# Reshaping a nanobody against a bacterial DUF3768 protein

A tryptophan in a loop is the landmark of this site on a bacterial DUF3768 domain-containing protein. The site also takes in acidic loop residues and strands bearing a mixture of aromatic, aliphatic and charged side chains.

The target sequence: MDAIMNDVKVQRIALLNDAFRKSGFGVVLTCGVQSVHDLQVLLKAVREFNSFDENNDPYGERDFGRINWFGDKVFWKIDYYNRSMDAWEDPLSPNCQRVLTVMLADEY

The starting nanobody: EVQLVESGGGLVQPGGSLRLSCAASGFIFNVYAMSWVRQAPGKGLEWVATIDDLLGIKYYVDSVKGRFTISRDNAKKSLYLQMNSLRAEDTAVYYCARLRHHAPPSDPGGGIDHRGQGTLVTVSS

Structure prediction before any mutation:
């Protein structure tokens, strides 16, 4: 029973993350990403990203991805905050504010 | 490969201070929340503090609030723990830890996907 309930929670989190990413709202771009080749097509690729497997998404929550983009390694990820944006919030909470960040690997 | 190298541990008297450092390499530091965890002699790992990657929000276990400060420098790929008003119960090996994406920041447990070798802090008279 507990294992089945954990699977249901993970699937629901993944559905919420997919819906949020595909909406295109709440996206933060780092400075480096704003100068890539054809930024708007990159953002479409992020919205349509579906290359998840056990190696890159071992927890099944669909909250992080990598895109090779004209020689750049691009990352995107989803973070969860409360409405005040001053603490983490449970991704299943109705008060969760999701933020999707798109960034370059070479910005580290 | 992911590397986390802690430093700054040592012997200090009760009430004293230490600053721990962690040098990170082999991954994109600025997209990971980072934590300090510690292990006292004969005990399990205890989460101490976390700093998130996006907003710099800081989380602490209750026993260290007001005494410890976690910080990070993304340009230097470094994580820090300023420890003030040290007590005997703070004696432990302190580990720098990287959290998997999406892990809860407080008491992350299995959300830690890499940690360093640790640095020993001894608080004794």
């Amino acid at each position: 029973m507990d294992a089945i309930m954990n699977d249901v929670k993970v699937q629901r989190i993944a559905l919420l993350n997919d819906a949020f990413r595909k909406s295109g709202f709440g996206v933060v771009l780092t400075c480096g990403v704003q100068s890539v080749h054809d930024l708007q097509v990159l953002l479409k690729a992020v919205r349509e990203f579906n290359s998840f497997d056990e190696n890159n998404d071992p927890y099944g929550e669909r909250d992080f991805g990598r895109i090779n983009w004209f020689g750049d390694k691009v990352f995107w990820k989803i973070d969860y905050y409360n409405r005040s944006m001053d603490a983490w919030e449970d991704p299943l909470s109705p008060n969760c504010q999701r933020v999707l960040t798109v960034m370059l690997a070479d910005e580290y | 490969e992911v590397q986390l190298v802690e430093s700054g541990g040592g012997l200090v008297q009760p009430g004293g201070s230490l600053r721990l450092s962690c040098a990170a390499s082999g991954f994109i530091f600025n997209v990971y929340a980072m934590s300090w965890v510690r292990q006292a002699p004969g005990k399990g790992l205890e989460w101490v503090a976390t700093i998130d990657d996006l907003l710099g929000i800081k989380y602490y276990v209750d026993s260290v609030k007001g005494r410890f400060t976690i910080s990070r420098d993304n340009a230097k790929k470094s994580l820090y723990l300023q420890m003030n008003s040290l007590r005997a119960e703070d004696t432990a090996v302190y580990y720098c830890a990287r959290l998997r994406h999406h892990a809860p920041p407080s008491d992350p447990g299995g959300g830690i996907d890499h940690r360093g070798q640790g640095t020993l802090v001894t608080v004794s008279s």

Nothing here is measured at the bench: every structure and every effect on binding is computed. Numbering runs sequentially along each chain, without an antibody scheme. Residues written like Trp88 belong to the target unless marked as the binder's. Each variant alters the best binder so far, the incumbent, within its binding loops, CDR1, CDR2 and CDR3.

Variant 1. Leucine 54 to arginine replaces a CDR2 side chain that rests against the target's Tyr81 and Val99. Predicted binding deteriorates, and the starting design stays. The variant cannot be placed reliably on the target, but a long, charged side chain probably suits this largely nonpolar strand surface poorly.

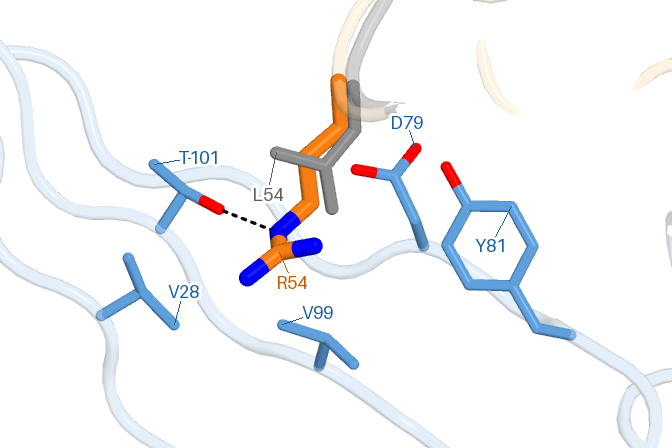
Leucine 54 to arginine near Asp79, Tyr81 and Val99, with the old side chain gray, the new one orange and target residues blue. The close-ups each come from a single predicted structure, whose polar contacts are dashed; only those that persist from model to model count as bonds in the text.

Variant 2. Isoleucine 28 to tyrosine in CDR1 comes with isoleucine 57 to asparagine in CDR2. The former isoleucine touches Phe75, Ala105 and Tyr108, the latter Tyr81, Asp86 and Ala87. Computed affinity is lower than the incumbent's. The new contacts are uncertain; both replacements add polar groups, and either could be responsible.

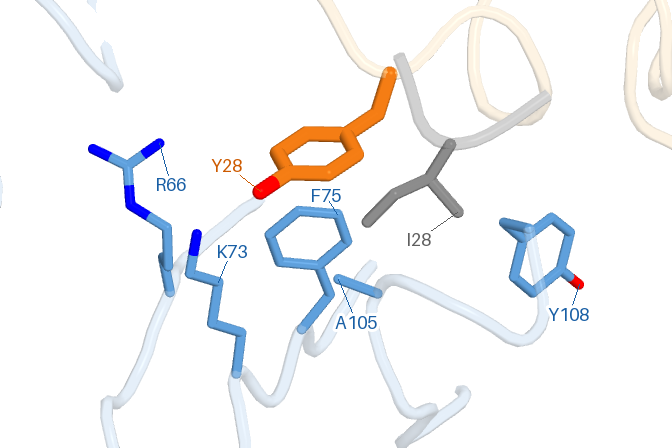
Isoleucine 28 to tyrosine, with the target's Phe75, Ala105 and Tyr108.

Variant 3. Histidine 102 to isoleucine alters a CDR3 residue that hydrogen-bonds to Glu61 and Asp63 and touches Tyr80. Put simply, the binder is expected to stick less tightly. No dependable structure emerges, though isoleucine's side chain cannot donate a hydrogen bond and would presumably leave these acidic residues without a partner.

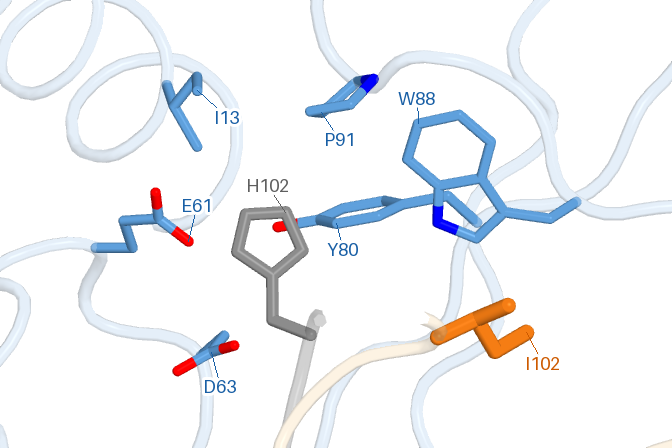
Histidine 102 to isoleucine, laid onto the earlier design's pose beside the target's Glu61, Asp63 and Tyr80.

Variant 4. Alanine 103 to tryptophan enlarges a CDR3 residue that only grazes Trp88. Relative to the incumbent, modelled binding deteriorates. There are no trustworthy contacts to explain why, although so large a ring might disturb the loop's shape.

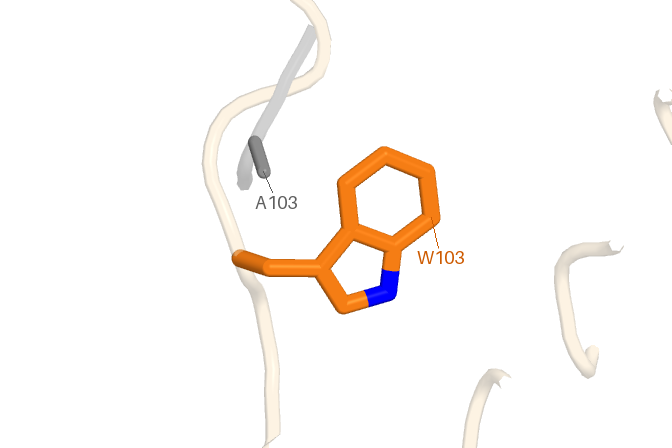
Alanine 103 to tryptophan, with no target residue close enough to be drawn.

Variant 5. Isoleucine 28 to phenylalanine changes the CDR1 contact with Phe75, Ala105 and Tyr108. Predicted binding is higher, and this becomes the incumbent. The ring meets Phe75 and Ala105 but not Tyr108, while the binder's His102 stops leaning on Asp63. An aromatic partner may fit Phe75 better in this setting, though the contacts alone do not explain the gain.

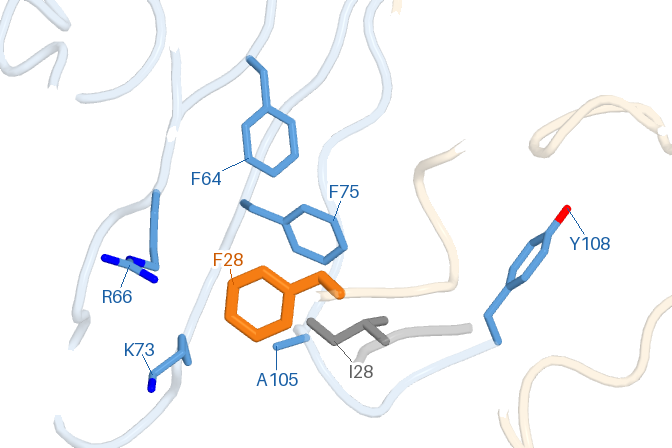
Isoleucine 28 to phenylalanine among the target's Phe64, Phe75, Ala105 and Tyr108.

Variant 6. Leucine 55 to glutamate replaces a CDR2 residue lying against Tyr81 and Met85. The modelled interface is plausibly far less stable. Its geometry is unresolved, but burying a carboxylate against a ring and a methionine would likely mean shedding water with little in return.

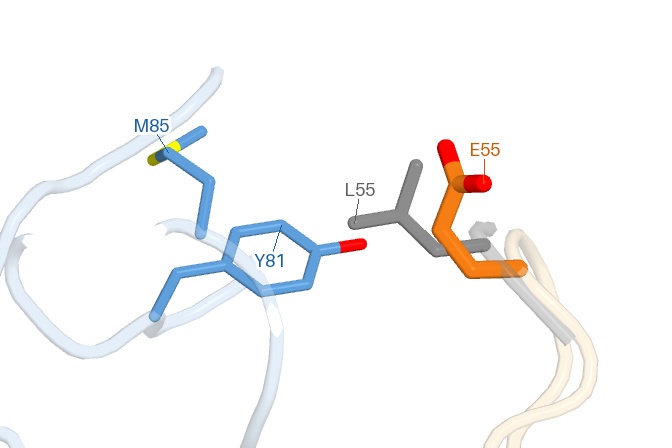
Leucine 55 to glutamate beside the target's Tyr81 and Met85.

Variant 7. Histidine 101 to leucine and histidine 102 to glutamate change neighbours in CDR3. In the incumbent, the first touches Phe64, while the second touches Tyr59 and hydrogen-bonds to Glu61. Binding is predicted to deteriorate sharply. No clear arrangement emerges; repulsion between the new glutamate and the acidic loop is a reasonable suspect, but the leucine may contribute.

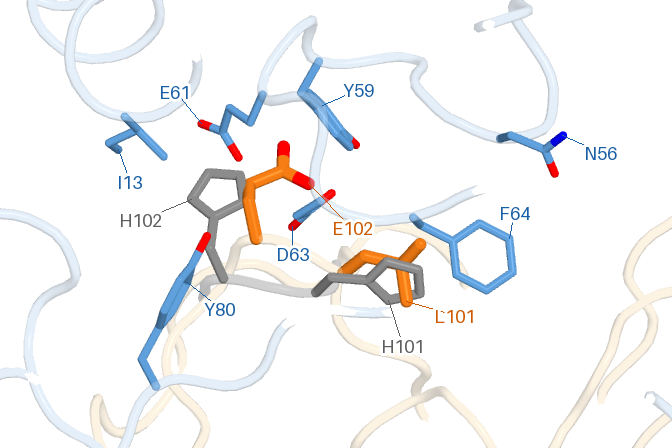
Histidine 101 to leucine and histidine 102 to glutamate, laid onto the earlier design's pose near the target's Glu61, Asp63 and Phe64.

Variant 8. Valine 31 to glutamate accompanies isoleucine 57 to histidine. The CDR1 valine nestles against Phe64, Lys77 and Met103, and the isoleucine against Tyr81, Asp86 and Ala87. Computed affinity is far lower than the incumbent's. The binder's placement is uncertain, but making either nonpolar contact polar could be costly, even with Lys77 available to pair with glutamate.

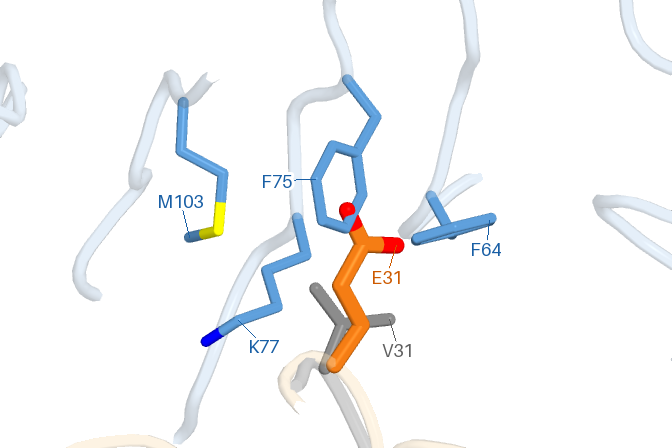
Valine 31 to glutamate, laid onto the earlier design's pose near the target's Phe64, Lys77 and Met103.

Variant 9. Isoleucine 57 to tyrosine changes only the residue facing Tyr81, Asp86 and Ala87. This binder is expected to stick much less tightly, and it has no reliable bound structure. The spot may need a compact, nonpolar side chain, which would also fit the paired variants carrying asparagine or histidine here.

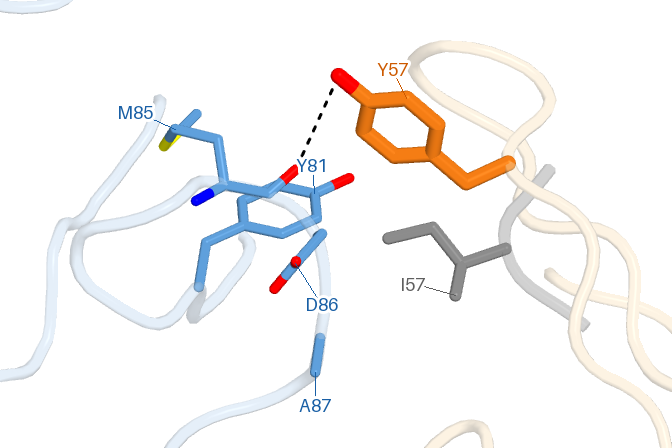
Isoleucine 57 to tyrosine beside the target's Tyr81, Asp86 and Ala87.

Variant 10. Aspartate 53 to glutamate joins leucine 54 to arginine in CDR2. The aspartate forms a salt bridge with Lys77 while sitting near the like-charged Asp79; the leucine touches Asp79, Tyr81, Val99 and Thr101. Against the incumbent, predicted binding deteriorates greatly, leaving the contacts unclear. Arginine is unfavorable alone in variant 1, so the longer acid's share is unknown.

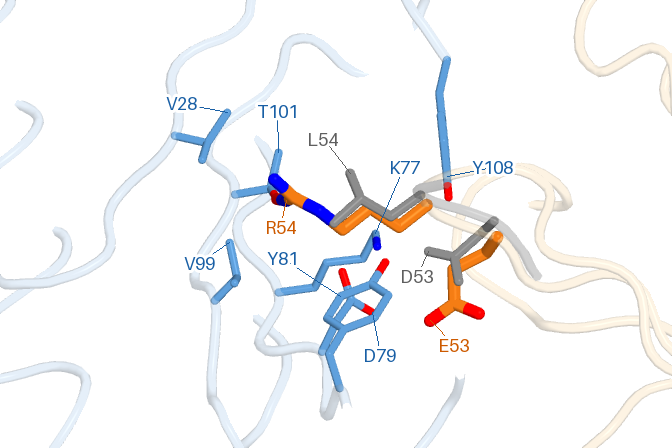
Aspartate 53 to glutamate and leucine 54 to arginine near the target's Lys77, Asp79, Tyr81 and Val99.

Variant 11. Asparagine 30 to valine swaps a CDR1 residue resting on Tyr108. Computed binding is steady, and the incumbent stays. Valine touches the same ring, suggesting that this contact does not depend on asparagine's amide.

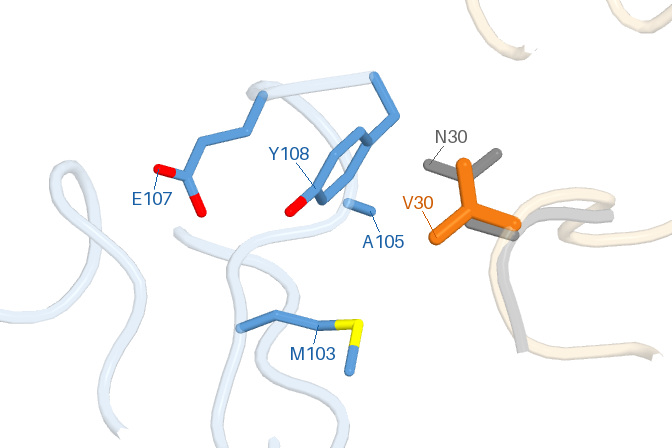
Asparagine 30 to valine near the target's Met103 and Tyr108.

Variant 12. Aspartate 52 to phenylalanine in CDR2 is paired with aspartate 113 to glycine in CDR3. The first aspartate hydrogen-bonds to Tyr81, and the second brushes Tyr59. The predicted interface is much less stable, with no settled geometry. Phenylalanine cannot keep that hydrogen bond and glycine may loosen CDR3, but their effects cannot be separated.

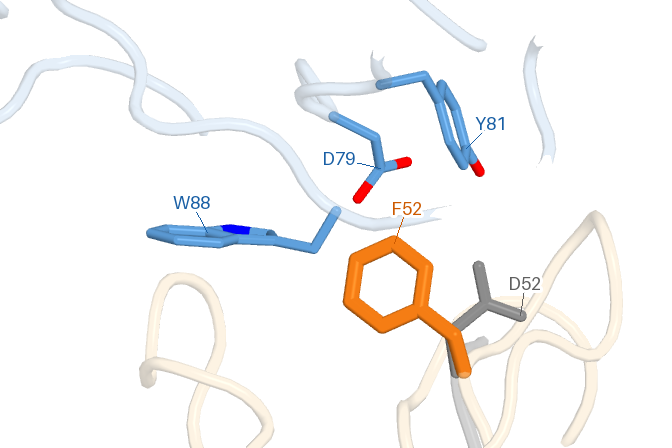
Aspartate 52 to phenylalanine with the target's Asp79, Tyr81 and Trp88.

Variant 13. Asparagine 30 to phenylalanine and histidine 101 to serine replace residues touching Tyr108 and Phe64, respectively. Binding probably improves, according to the prediction, and both replacements enter the incumbent. The phenylalanine reaches Met103 as well as Tyr108, while the serine hydrogen-bonds to Asp63. Broader nonpolar contact, a small donor suited to the acidic loop, or both could account for the gain.

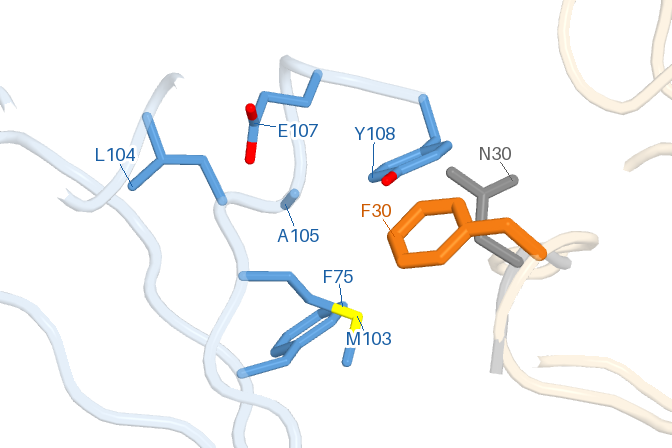
Asparagine 30 to phenylalanine near the target's Phe75, Met103 and Tyr108.

Variant 14. Leucine 54 to histidine comes with proline 104 to methionine. The leucine lies against Tyr81 and Val99, the CDR3 proline against Trp88. Modelled affinity falls far below the incumbent's. Yet histidine keeps those neighbours, adds Asp79 and hydrogen-bonds to Tyr81 and Thr101, and methionine still meets Trp88, although the binder's Phe28 loses Ala105. These contacts hardly explain the drop; burying a polar ring or giving up proline's rigidity might.

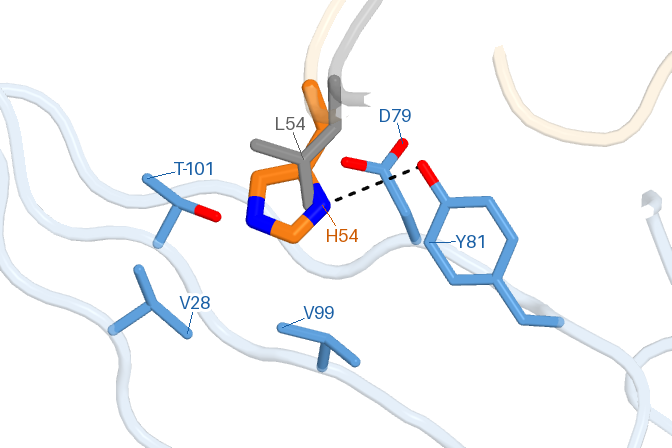
Leucine 54 to histidine among the target's Asp79, Tyr81, Val99 and Thr101.

Variant 15. Alanine 33 to arginine is combined with aspartate 53 to histidine. The CDR1 alanine has no lasting target contact, while the aspartate pairs with Lys77 close to Asp79. Put simply, this binder is predicted to stick more tightly, and it becomes the incumbent. Histidine hydrogen-bonds to Asp79, and arginine just skims Trp88. Elsewhere, the binder's Ser101 gains a hydrogen bond to Lys77 and a backbone one to Trp88, its Phe28 trades Ala105 for Phe64, and its Leu54 loses Val99. Relieving repulsion at Asp79 may outweigh the lost salt bridge, though neither replacement is tested alone.

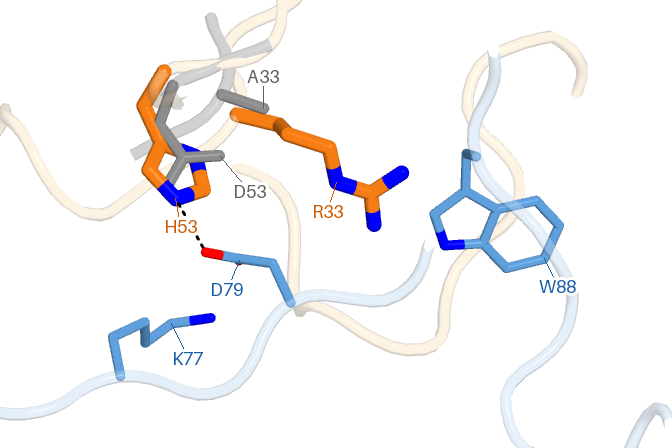
Alanine 33 to arginine and aspartate 53 to histidine with the target's Lys77, Asp79 and Trp88.

Variant 16. Arginine 33 to valine accompanies arginine 100 to lysine. The former arginine skims Trp88; the latter, in CDR3, rests on Tyr59 and forms a salt bridge with Glu61. Relative to the incumbent, computed binding deteriorates. Valine makes no persistent contact, lysine keeps Tyr59 without the salt bridge, and the binder's Ser101 loses its bonds to Lys77 and Trp88. Either arginine may help hold this polar network together.

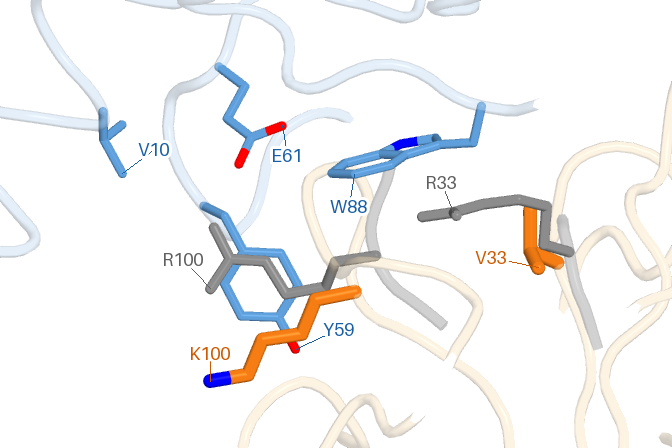
Arginine 33 to valine and arginine 100 to lysine with the target's Tyr59, Glu61 and Trp88.

Variant 17. Phenylalanine 30 to asparagine replaces a ring that now touches Phe75, Met103 and Tyr108. Predicted binding is steady, so the incumbent is kept. Asparagine retains only Tyr108, while the binder's Phe28 picks up Met103 and Ala105, perhaps compensating. This hints that serine is the more useful replacement in variant 13, although the background differs.

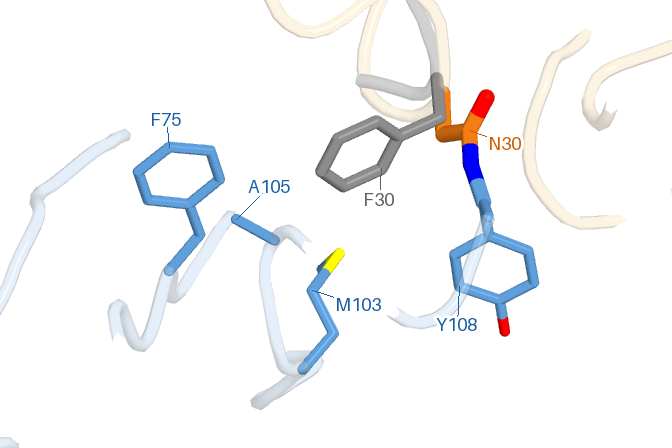
Phenylalanine 30 to asparagine near the target's Phe75, Met103 and Tyr108.

Variant 18. Tyrosine 59 to leucine in the binder's CDR2 comes with proline 105 to asparagine in CDR3. The tyrosine touches Ala87 and hydrogen-bonds to the backbone of Trp88, while the proline lies against that tryptophan. The modelled interface is plausibly far less stable. Leucine makes no regular contact, asparagine still meets Trp88, and the binder's Phe30 loses Phe75. The missing hydrogen bond and a more flexible CDR3 are both credible causes.

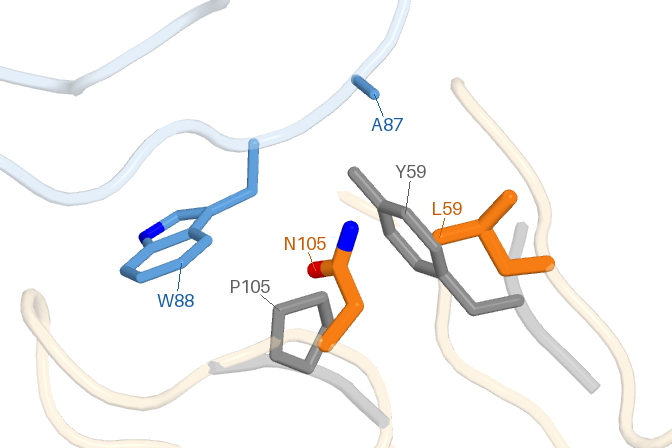
Tyrosine 59 to leucine and proline 105 to asparagine beside the target's Ala87 and Trp88.

Variant 19. Phenylalanine 28 to isoleucine replaces the ring lying against Phe64 and Phe75. Binding is expected to remain about the same, and the incumbent stays. Isoleucine reaches the same partners, so phenylalanine's advantage in variant 5 seems to depend on the surrounding residues.

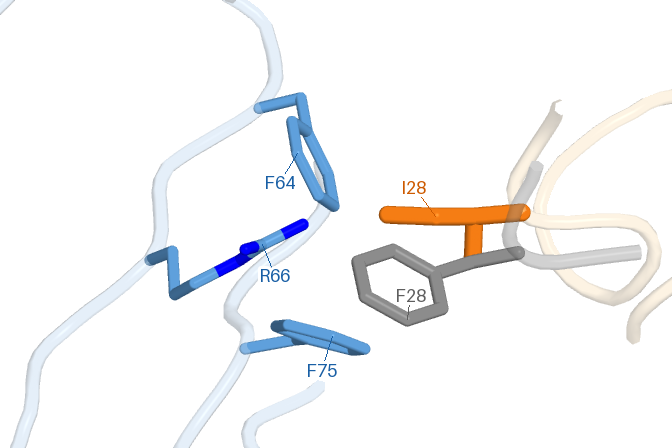
Phenylalanine 28 to isoleucine with the target's Phe64, Arg66 and Phe75.

The best design overall is variant 15, which carries the binder's new Phe28, Phe30, Arg33, His53 and Ser101. Its predicted binding is far better than the starting design's, with moderate confidence in the modelled interface.

Its sequence: EVQLVESGGGLVQPGGSLRLSCAASGFFFFVYRMSWVRQAPGKGLEWVATIDHLLGIKYYVDSVKGRFTISRDNAKKSLYLQMNSLRAEDTAVYYCARLRSHAPPSDPGGGIDHRGQGTLVTVSS

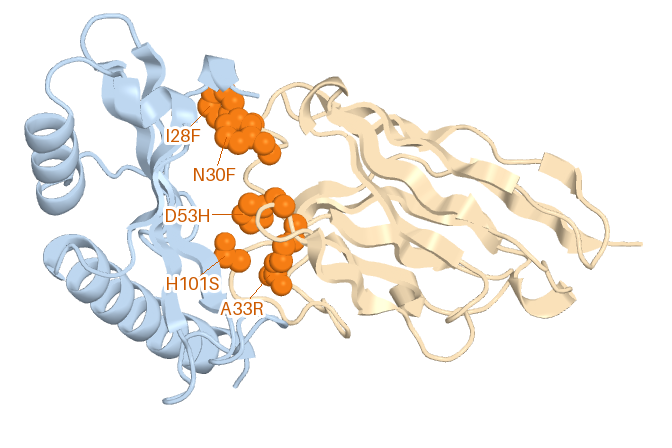
The whole final complex, with the target pale blue, the binder pale orange and side chains that differ from the start as orange spheres.

What does this target want? Around its Tyr81, the predictions favor aliphatic side chains, the binder's Leu54, Leu55 and Ile57, alongside a hydrogen bond from the binder's Asp52. Near the target's Trp88, they favor keeping the binder's Tyr59 for its bond to the backbone, with prolines at 104 and 105. The evidence for binder positions 52, 59, 104 and 105 comes only from paired replacements. The target's Phe64, Phe75 and Met103 appear to suit nonpolar residues at binder positions 28 and 31, while position 30 is tolerant.

Opposite the target's acidic Glu61, Asp63 and Asp79, the predictions favor hydrogen-bond donors and positive charge: the binder's His53, Arg100, Ser101 and His102, with its Arg33 possibly in support. They argue against arginine at binder position 54, glutamate at 55, a bulky ring at 57 or 103, and a purely nonpolar side chain at 102.